Designing a minibinder for deoxycytidylate deaminase

The starting design is a 64-residue minibinder whose two helices lie across a sheet of the target, deoxycytidylate deaminase from a bilaterian animal. Every structure and every effect on binding here is a computed prediction, not a measurement.

Target sequence: MASVGACIVNKFKRIVGLGYNGFPDNIPDNDDKLPWGKSSEKDADGNVQNKHLYVCHAEMNAIVNKLSVDITGCTMYTTLFPCNECAKLICQSRLGKVVYLKRKDEDDEGKNKAAENMFKMGGIQMV

Starting binder: QEEEEEKEEKEDRAVAKALEKVVDIMQVIFSKSGSSSSSRSSLFKMMKSIMQQEIDEAYAKAQQ

Here is the predicted structure of the unmutated complex.
Amino acid sequence: MASVGACIVNKFKRIVGLGYNGFPDNIPDNDDKLPWGKSSEKDADGNVQNKHLYVCHAEMNAIVNKLSVDITGCTMYTTLFPCNECAKLICQSRLGKVVYLKRKDEDDEGKNKAAENMFKMGGIQMV
Amino acid sequence: QEEEEEKEEKEDRAVAKALEKVVDIMQVIFSKSGSSSSSRSSLFKMMKSIMQQEIDEAYAKAQQ
């Protein structure tokens, strides 16, 4: 599984937020009781055994666990271009710039394009 | 003005590369140790410390 990280840095080059992808804090990441696979089948209780239903994105974790009251105008660094849902969070946090290292080869359901549109319309610099 | 933009982009690229490196290191450590509440707090502090050092170094190198 590819590791994804996000870091929020202020104009003084200090970290004010940091996160990586993982299960919610109350769920151990190596707990065998949560699904590691990608199955579309439901179990007897109606649960779909797909880890993507439970994993928190690095961008969300960095924002939710920010180390500063105000991150307006800060720069977020990510290892992977944000999906549409994380782009919403980035916009609502009023970050000023997003720097990404990689993009997926395929744009799953237009999620990356939607993120780009939100950043452009919101005046958020993409690097 | 043009030089300042190139410096900023160089800094940004270096920090993004540093983030990838730090995340890869954390993934290795994470796979070898339990994911308890105490382990997560220590791992976060370590990740932050290492990442801040990488940011400081990236900034220094981009001054070249």
């Amino acid at each position: 599984m590819a590791s994804v990280g996000a870091c929020i840095v202020n104009k003084f080059k200090r970290i004010v937020g940091l996160g990586y992808n993982g299960f919610p804090d109350n769920i151990p990441d190596n707990d065998d009781k949560l699904p590691w696979g990608k199955s579309s089948e439901k179990d007897a209780d109606g649960n779909v055994q797909n880890k993507h239903l439970y994993v928190c994105h690095a961008e969300m974790n960095a924002i939710v666990n920010k180390l500063s009251v105000d991150i307006t105008g800060c720069t977020m660094y990510t290892t992977l271009f944000p999906c549409n849902e994380c782009a919403k969070l980035i916009c609502q946090s009023r970050l000023g710039k997003v720097v990404y290292l990689k993009r997926k080869d395929e744009d799953d359901e237009g999620k990356n394009k939607a993120a780009e549109n939100m950043f452009k319309m919101g005046g958020i610099q993409m690097v | 003005q043009e030089e300042e933009e190139e410096k900023e982009e160089k800094e940004d690229r270096a920090v993004a590369k540093a983030l990838e490196k730090v995340v890869d290191i954390m993934q290795v450590i994470f796979s070898k140790s339990g994911s308890s509440s105490s382990s997560r707090s220590s791992l976060f502090k370590m990740m932050k410390s290492i990442m801040q050092q990488e940011i400081d170094e990236a900034y220094a190198k981009a001054q070249q």

On the binder's first helix, Asp12 hydrogen-bonds to target Tyr77 and forms a salt bridge with target Lys97, while Leu19 rests on target Gly5 to Cys7 and Tyr77 to Thr79. The second helix covers target Lys13 to Ile15 and Leu18. Each mutant alters the binder and is compared with the current lead, initially this design.

1. Is there any binding benefit from glutamate 20 to glutamine, arginine 40 to alanine, methionine 47 to leucine and tyrosine 59 to phenylalanine? No predicted benefit, and no harm. Gln20 loses the salt bridge to target Lys102 but still touches target Leu101, and Ala40 gives up target Asp25 and Asp29. Those charge pairs may be dispensable, or offset by new contacts such as binder Arg13's hydrogen bond to the target Tyr100 backbone.

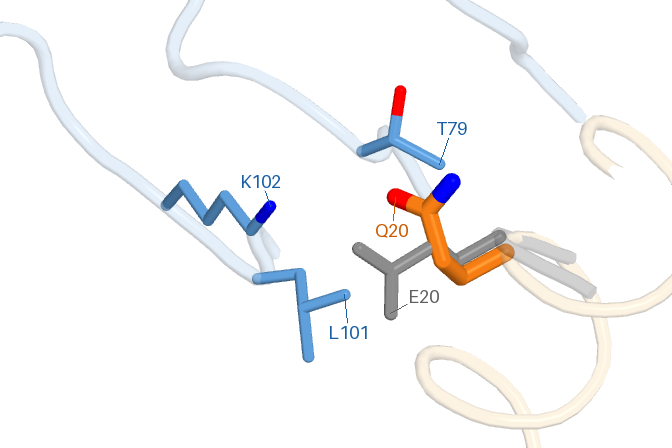
Glutamate 20 to glutamine near target Thr79, Leu101 and Lys102, with the old side chain gray, the new one orange and target residues blue. Dashes in these pictures mark polar contacts in a single prediction; a bond that most other predictions lack is treated as absent in the text.

2. Do glutamate 11 to threonine, valine 15 to alanine and phenylalanine 44 to valine help, hinder or do neither? Neither, by prediction. Ala15 still reaches target Tyr77, while Val44 only grazes target Leu18, where the ring used to rest. Bulk seems optional at both positions.

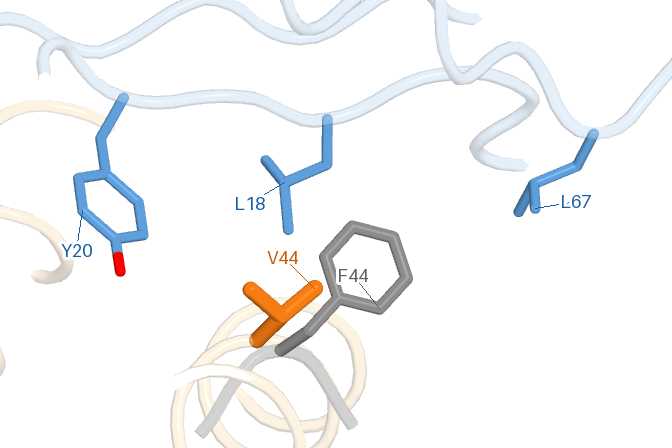
Phenylalanine 44 to valine near target Leu18, Tyr20 and Leu67.

3. Would aspartate 12 to methionine, serine 35 to glutamine and methionine 51 to tryptophan disrupt binding? Yes, predicted binding suffers. Met12 still lies against target Tyr77 and Val99 but cannot replace the hydrogen bond or salt bridge, a plausible cause. Trp51 also shifts from target Ile15 to Leu18, so the blame may be shared.

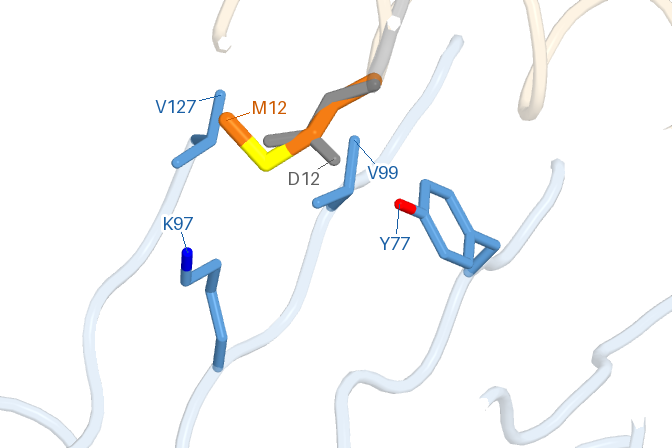
Aspartate 12 to methionine near target Tyr77, Lys97, Val99 and Val127.

4. Is anything gained from glutamate 11 to lysine, valine 15 to tyrosine, phenylalanine 30 to leucine and arginine 40 to asparagine? Nothing gained or lost, in the model. Lys11 brings positive charge near target Lys13 and Lys97, and Asn40 drops the arginine's contacts. Leu30 settles against target Tyr20, perhaps compensating, while Tyr15 keeps contact with target Tyr77.

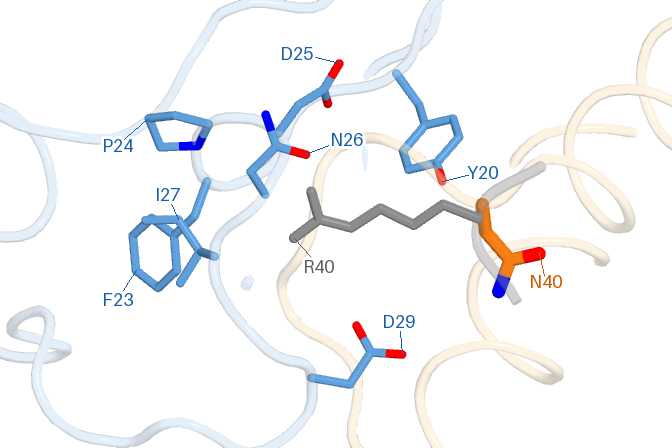
Arginine 40 to asparagine near target Tyr20, Asp25 and Asp29.

5. What is the verdict on aspartate 12 to tryptophan, valine 15 to phenylalanine and methionine 51 to tryptophan? A large predicted hindrance. No reliable bound arrangement emerges, so new contacts cannot be read. Since position 15 has already accepted a ring, suspicion falls on the lost aspartate and the two bulky tryptophans.

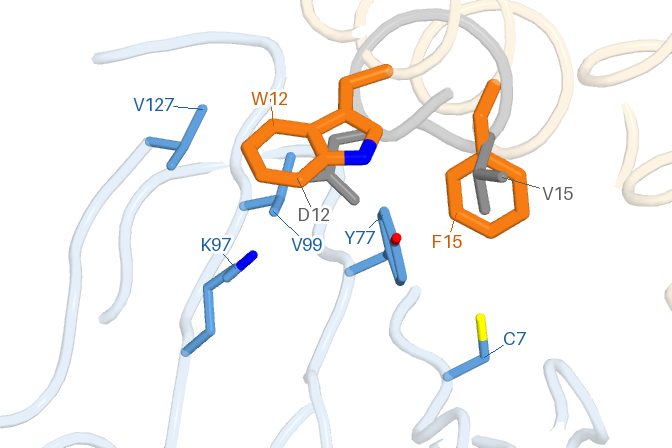
Aspartate 12 to tryptophan and valine 15 to phenylalanine near target Tyr77, Lys97 and Val99.

6. Would glutamate 8 to isoleucine, aspartate 12 to methionine, arginine 40 to lysine and isoleucine 55 to aspartate upset binding? Yes, severely, the model predicts, and the binder's placement becomes uncertain. Both acidic partners of target Lys97 are gone, and a charge replaces the hydrocarbon that covered target Ile15. Either change could be costly.

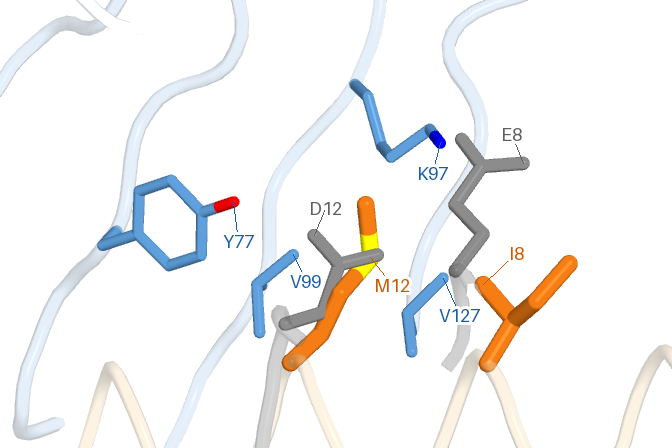
Aspartate 12 to methionine and glutamate 8 to isoleucine near target Tyr77 and Lys97.

7. Does binding benefit from alanine 16 to valine, valine 23 to threonine, serine 31 to lysine and isoleucine 55 to valine? Yes, there is a predicted benefit, and this mutant becomes the current lead. Val16 reaches target Val99 and Tyr100 as well as Leu101. Thr23 adds target Val4 and Gly5, Val55 adds target Val9, and Lys31 has no lasting contact. A closer fit along the sheet is a likely reason, though no single mutation can take the credit.

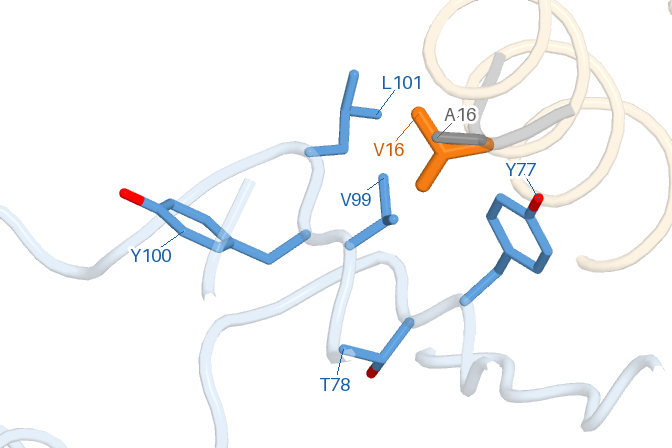
Alanine 16 to valine near target Val99, Tyr100 and Leu101.

8. Are glutamine 1 to histidine, methionine 47 to serine and lysine 61 to isoleucine a help, a hindrance or neither? A hindrance, as modelled. Ser47 trades nonpolar contact with target Leu18 for a hydrogen bond to target Tyr20, and binder Val16 loses target Val99 and Tyr100. Positions 1 and 61 make no steady contact, so the cause is hard to assign.

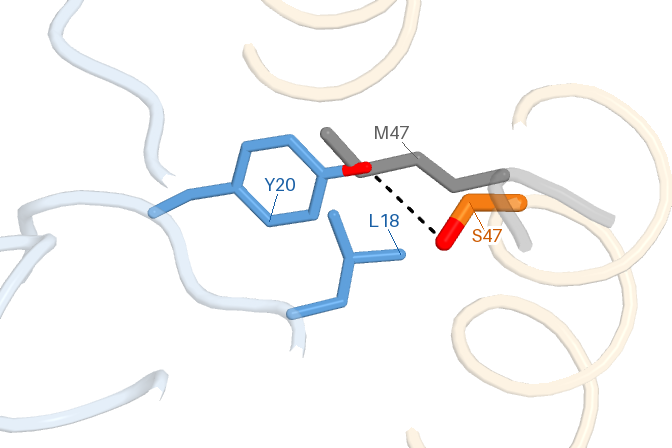
Methionine 47 to serine near target Leu18 and Tyr20.

9. Would valine 16 to isoleucine, arginine 40 to histidine and lysine 48 to methionine disturb binding? No, predicted binding looks undisturbed. Ile16 extends to target Tyr77 and Thr78, and Met48 to target Ile15 and Leu18. However, His40 loses the salt bridge to target Asp25, and binder Arg13 and Glu20 lose polar links. Gains and losses may cancel.

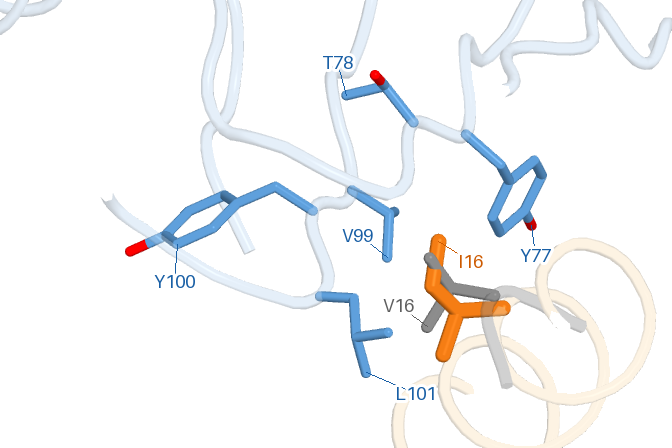
Valine 16 to isoleucine near target Tyr77, Thr78, Val99 and Leu101.

10. Is there any benefit from glutamate 9 to arginine, valine 15 to tyrosine, leucine 19 to aspartate and tyrosine 59 to leucine? None, and the predicted liability is large. Of the broad patch that leucine covered, Asp19 touches only target Ala6. Burying a charge there is probably expensive. Leu59 also lets go of target Lys13, and Tyr15's new hydrogen bond to that residue's backbone does not rescue the mutant.

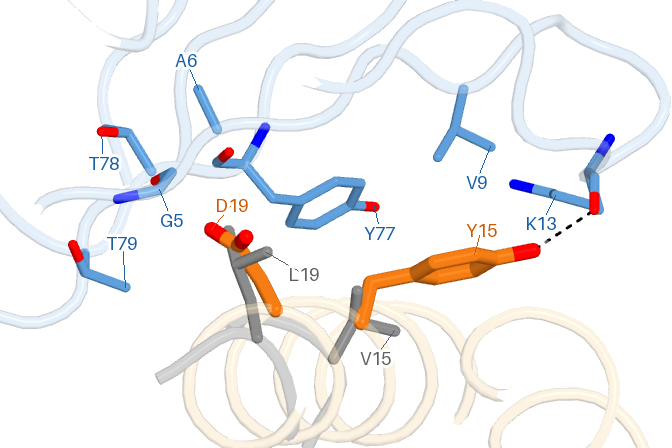
Leucine 19 to aspartate and valine 15 to tyrosine near target Ala6, Lys13 and Tyr77.

11. Do glutamate 11 to glutamine, arginine 13 to glutamine, glutamate 20 to arginine and arginine 40 to glutamine help or hinder? They hinder predicted binding. Arg20 finds hydrogen bonds to target Ser3 and Thr79, but salt bridges to target Lys13, Lys102 and Asp25 disappear. Gln13 also loses the hydrogen bond to the target Tyr100 backbone, perhaps because it is too short.

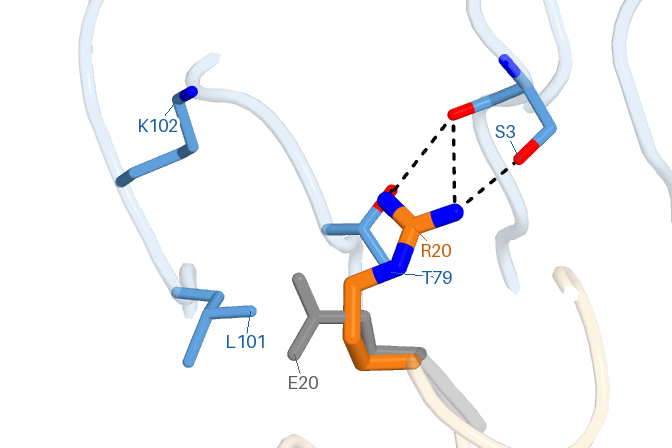
Glutamate 20 to arginine near target Ser3, Thr79, Leu101 and Lys102.

12. Would aspartate 12 to asparagine, leucine 19 to tyrosine, glutamate 20 to methionine and tyrosine 59 to valine disrupt binding? Yes, heavily, by prediction, with no dependable docking left. Asn12 lacks the charge that paired with target Lys97, and tyrosine may be too large for leucine's seat on the sheet. This mutant cannot separate those effects.

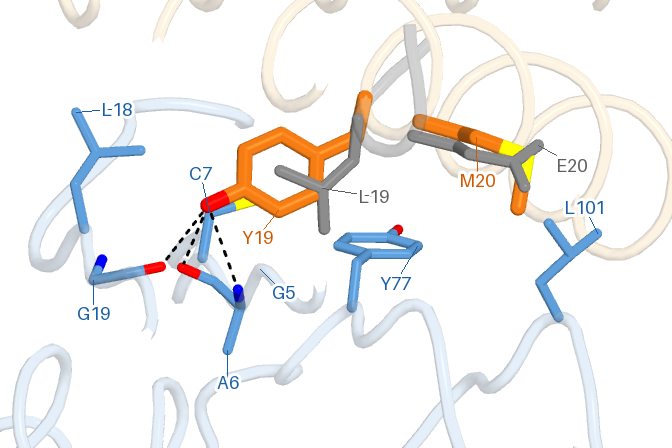
Leucine 19 to tyrosine and glutamate 20 to methionine near target Gly5, Cys7, Tyr77 and Leu101.

13. Does anything come of glutamate 3 to threonine, glutamate 11 to alanine and serine 36 to aspartate? Yes, a predicted benefit, and this mutant takes over as the current lead. None of the new side chains holds the target, and Ala11 even gives up a salt bridge to target Lys13. Binder Tyr59 gains a hydrogen bond to target Tyr77, but the contacts do not really explain the improvement.

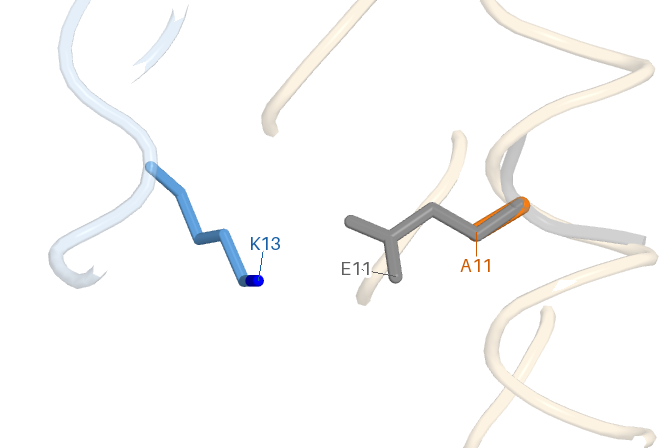
Glutamate 11 to alanine near target Lys13.

14. What is the verdict on glutamine 27 to isoleucine, phenylalanine 44 to histidine and methionine 47 to serine? Neither help nor hindrance is predicted. Ile27 keeps target Ser3 and Tyr20 but loses the hydrogen bonds to target Asn21. His44 and Ser47 both leave target Leu18, with Ser47 again bonding to target Tyr20. That serine alone may therefore not explain mutant 8's decline.

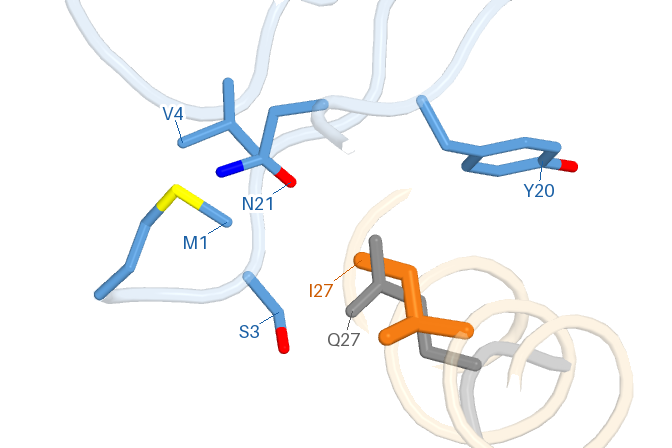
Glutamine 27 to isoleucine near target Ser3, Tyr20 and Asn21.

15. Would arginine 13 to leucine, leucine 19 to tyrosine, serine 35 to valine and glutamine 52 to tyrosine impair binding? Yes, the predicted damage is large, and the model finds no convincing placement. Tyr19 may again crowd the sheet. The mutant also removes the side chains that hydrogen-bonded to the target backbone: Arg13 at target Tyr100 and Val127, and Gln52 at target Lys13 and Ile15.

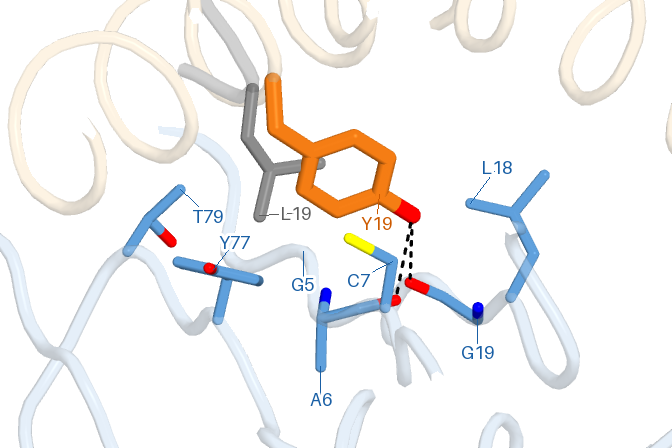
Leucine 19 to tyrosine near target Gly5, Ala6, Cys7 and Tyr77.

16. Is there a benefit from glutamate 20 to tyrosine, aspartate 24 to glutamate, glutamine 27 to arginine and aspartate 56 to glutamine? No benefit and no harm are predicted. Tyr20 keeps contact with target Leu101, Glu24 preserves a hydrogen bond to target Ser3, and Arg27 turns toward the target's first residues. Gln56 swaps a salt bridge with target Arg14 for a hydrogen bond to the target Lys13 backbone. These edge contacts appear exchangeable.

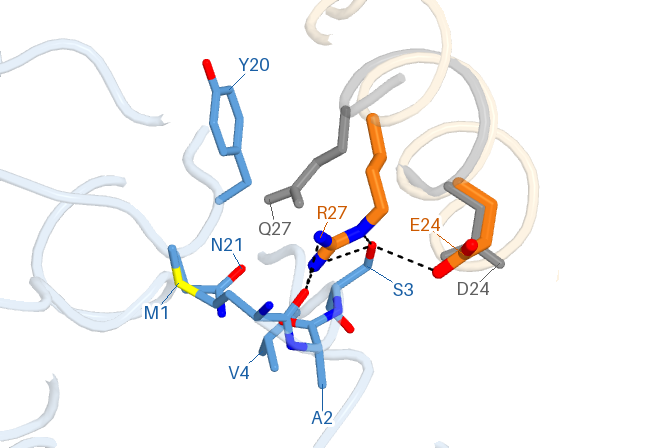
Glutamine 27 to arginine and aspartate 24 to glutamate near target Met1, Ala2 and Ser3.

17. Do glutamate 8 to glutamine, threonine 23 to phenylalanine and glutamine 52 to isoleucine help, hinder or do neither? They hinder, according to the model. Gln8 loses the salt bridge to target Lys97, and Ile52 cannot make glutamine's hydrogen bonds to the target backbone. Phe23 reaches target Leu18 and Tyr20, but its binder neighbors Asp24 and Gln27 lose target Ser3. The added nonpolar contact apparently fails to repay the polar losses.

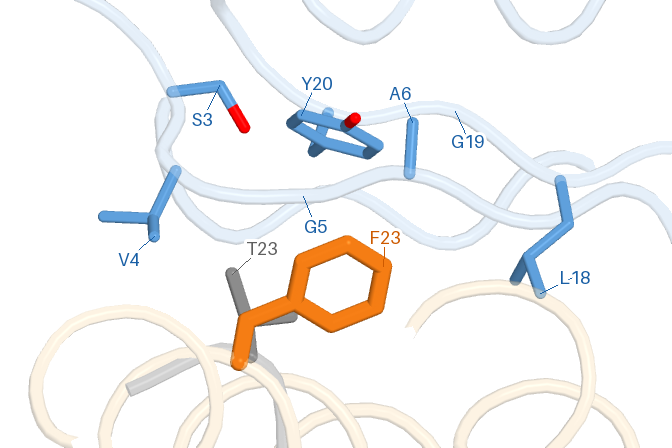
Threonine 23 to phenylalanine near target Ser3, Gly5, Leu18 and Tyr20.

18. Would aspartate 12 to tryptophan, phenylalanine 44 to glutamine and methionine 51 to arginine disrupt binding? Yes, the predicted loss is severe, leaving no trustworthy complex to inspect. Removing the aspartate's links to target Tyr77 and Lys97 is again a likely cause, although Arg51 also introduces charge where methionine lay near nonpolar target Ile15 and Leu18.

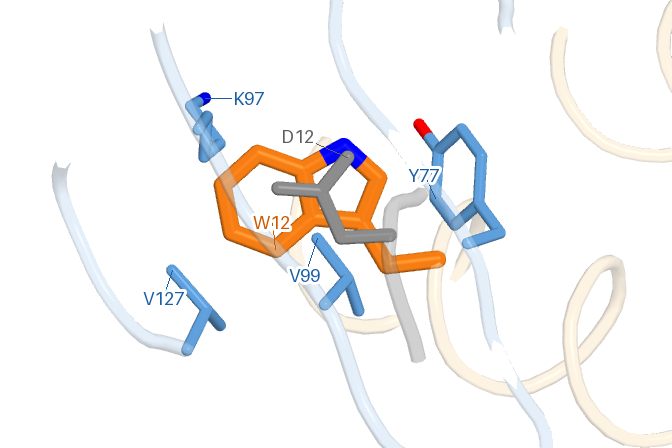
Aspartate 12 to tryptophan near target Tyr77, Lys97, Val99 and Val127.

19. Is binding served by arginine 13 to leucine, valine 15 to isoleucine, arginine 40 to tryptophan and lysine 48 to methionine? No, they are a predicted liability. Leu13 loses the backbone hydrogen bonds to target Tyr100 and Val127, and binder Tyr59 loses its bond to target Tyr77. Ile15 keeps its contact, Trp40 only brushes target Tyr20, and Met48 appeared without net harm in mutant 9, making the loss of Arg13 the main suspect.

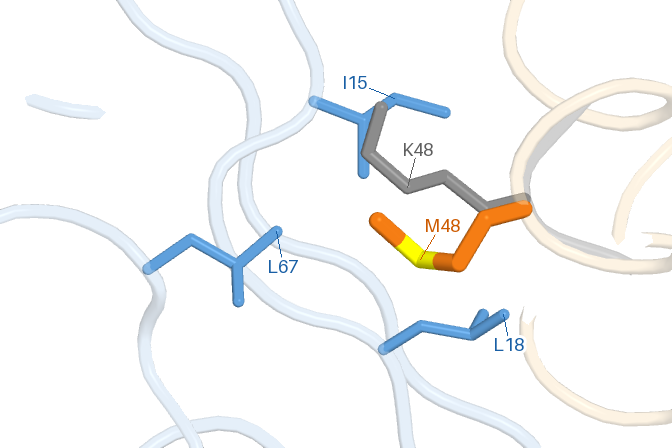
Lysine 48 to methionine near target Ile15, Leu18 and Leu67.

The best design overall is mutant 13, which also carries the mutations of mutant 7. Its interface is modelled with confidence, and its predicted binding is far better than that of the starting design.

Final binder: QETEEEKEEKADRAVVKALEKVTDIMQVIFKKSGSDSSSRSSLFKMMKSIMQQEVDEAYAKAQQ

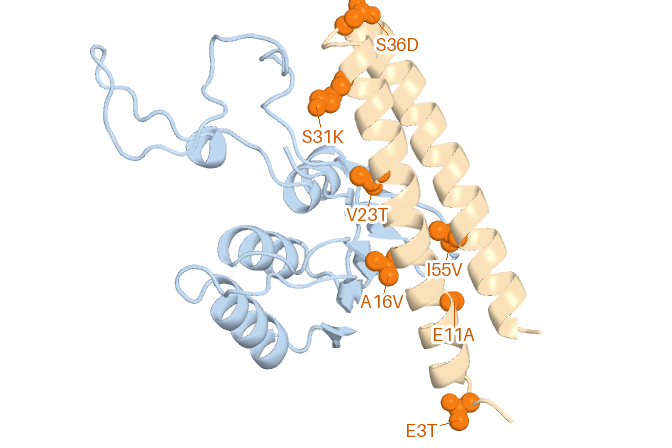
The final complex, with the target pale blue, the binder pale orange and side chains that differ from the start shown as orange spheres.

What does this target want? The predictions favor a leucine at binder position 19, against target Gly5 to Cys7 and Tyr77 to Thr79, and an aspartate at 12, engaging target Tyr77 and Lys97. Every mutant that replaces either fares worse, though always with other mutations present. The same pattern supports keeping binder Glu8 beside target Lys97, and binder Arg13 and Gln52 as hydrogen-bonding partners for the target backbone.

Around these positions, the predictions favor compact branched side chains: valine or isoleucine at 16 against target Val99 to Leu101, threonine at 23, and valine at 55. Binder positions 15, 20, 27, 40, 44 and 47 appear more forgiving. They disfavor a charge or an aromatic ring at 19, loss of the acid at 12, and trading hydrogen bonds to the target backbone for nonpolar bulk.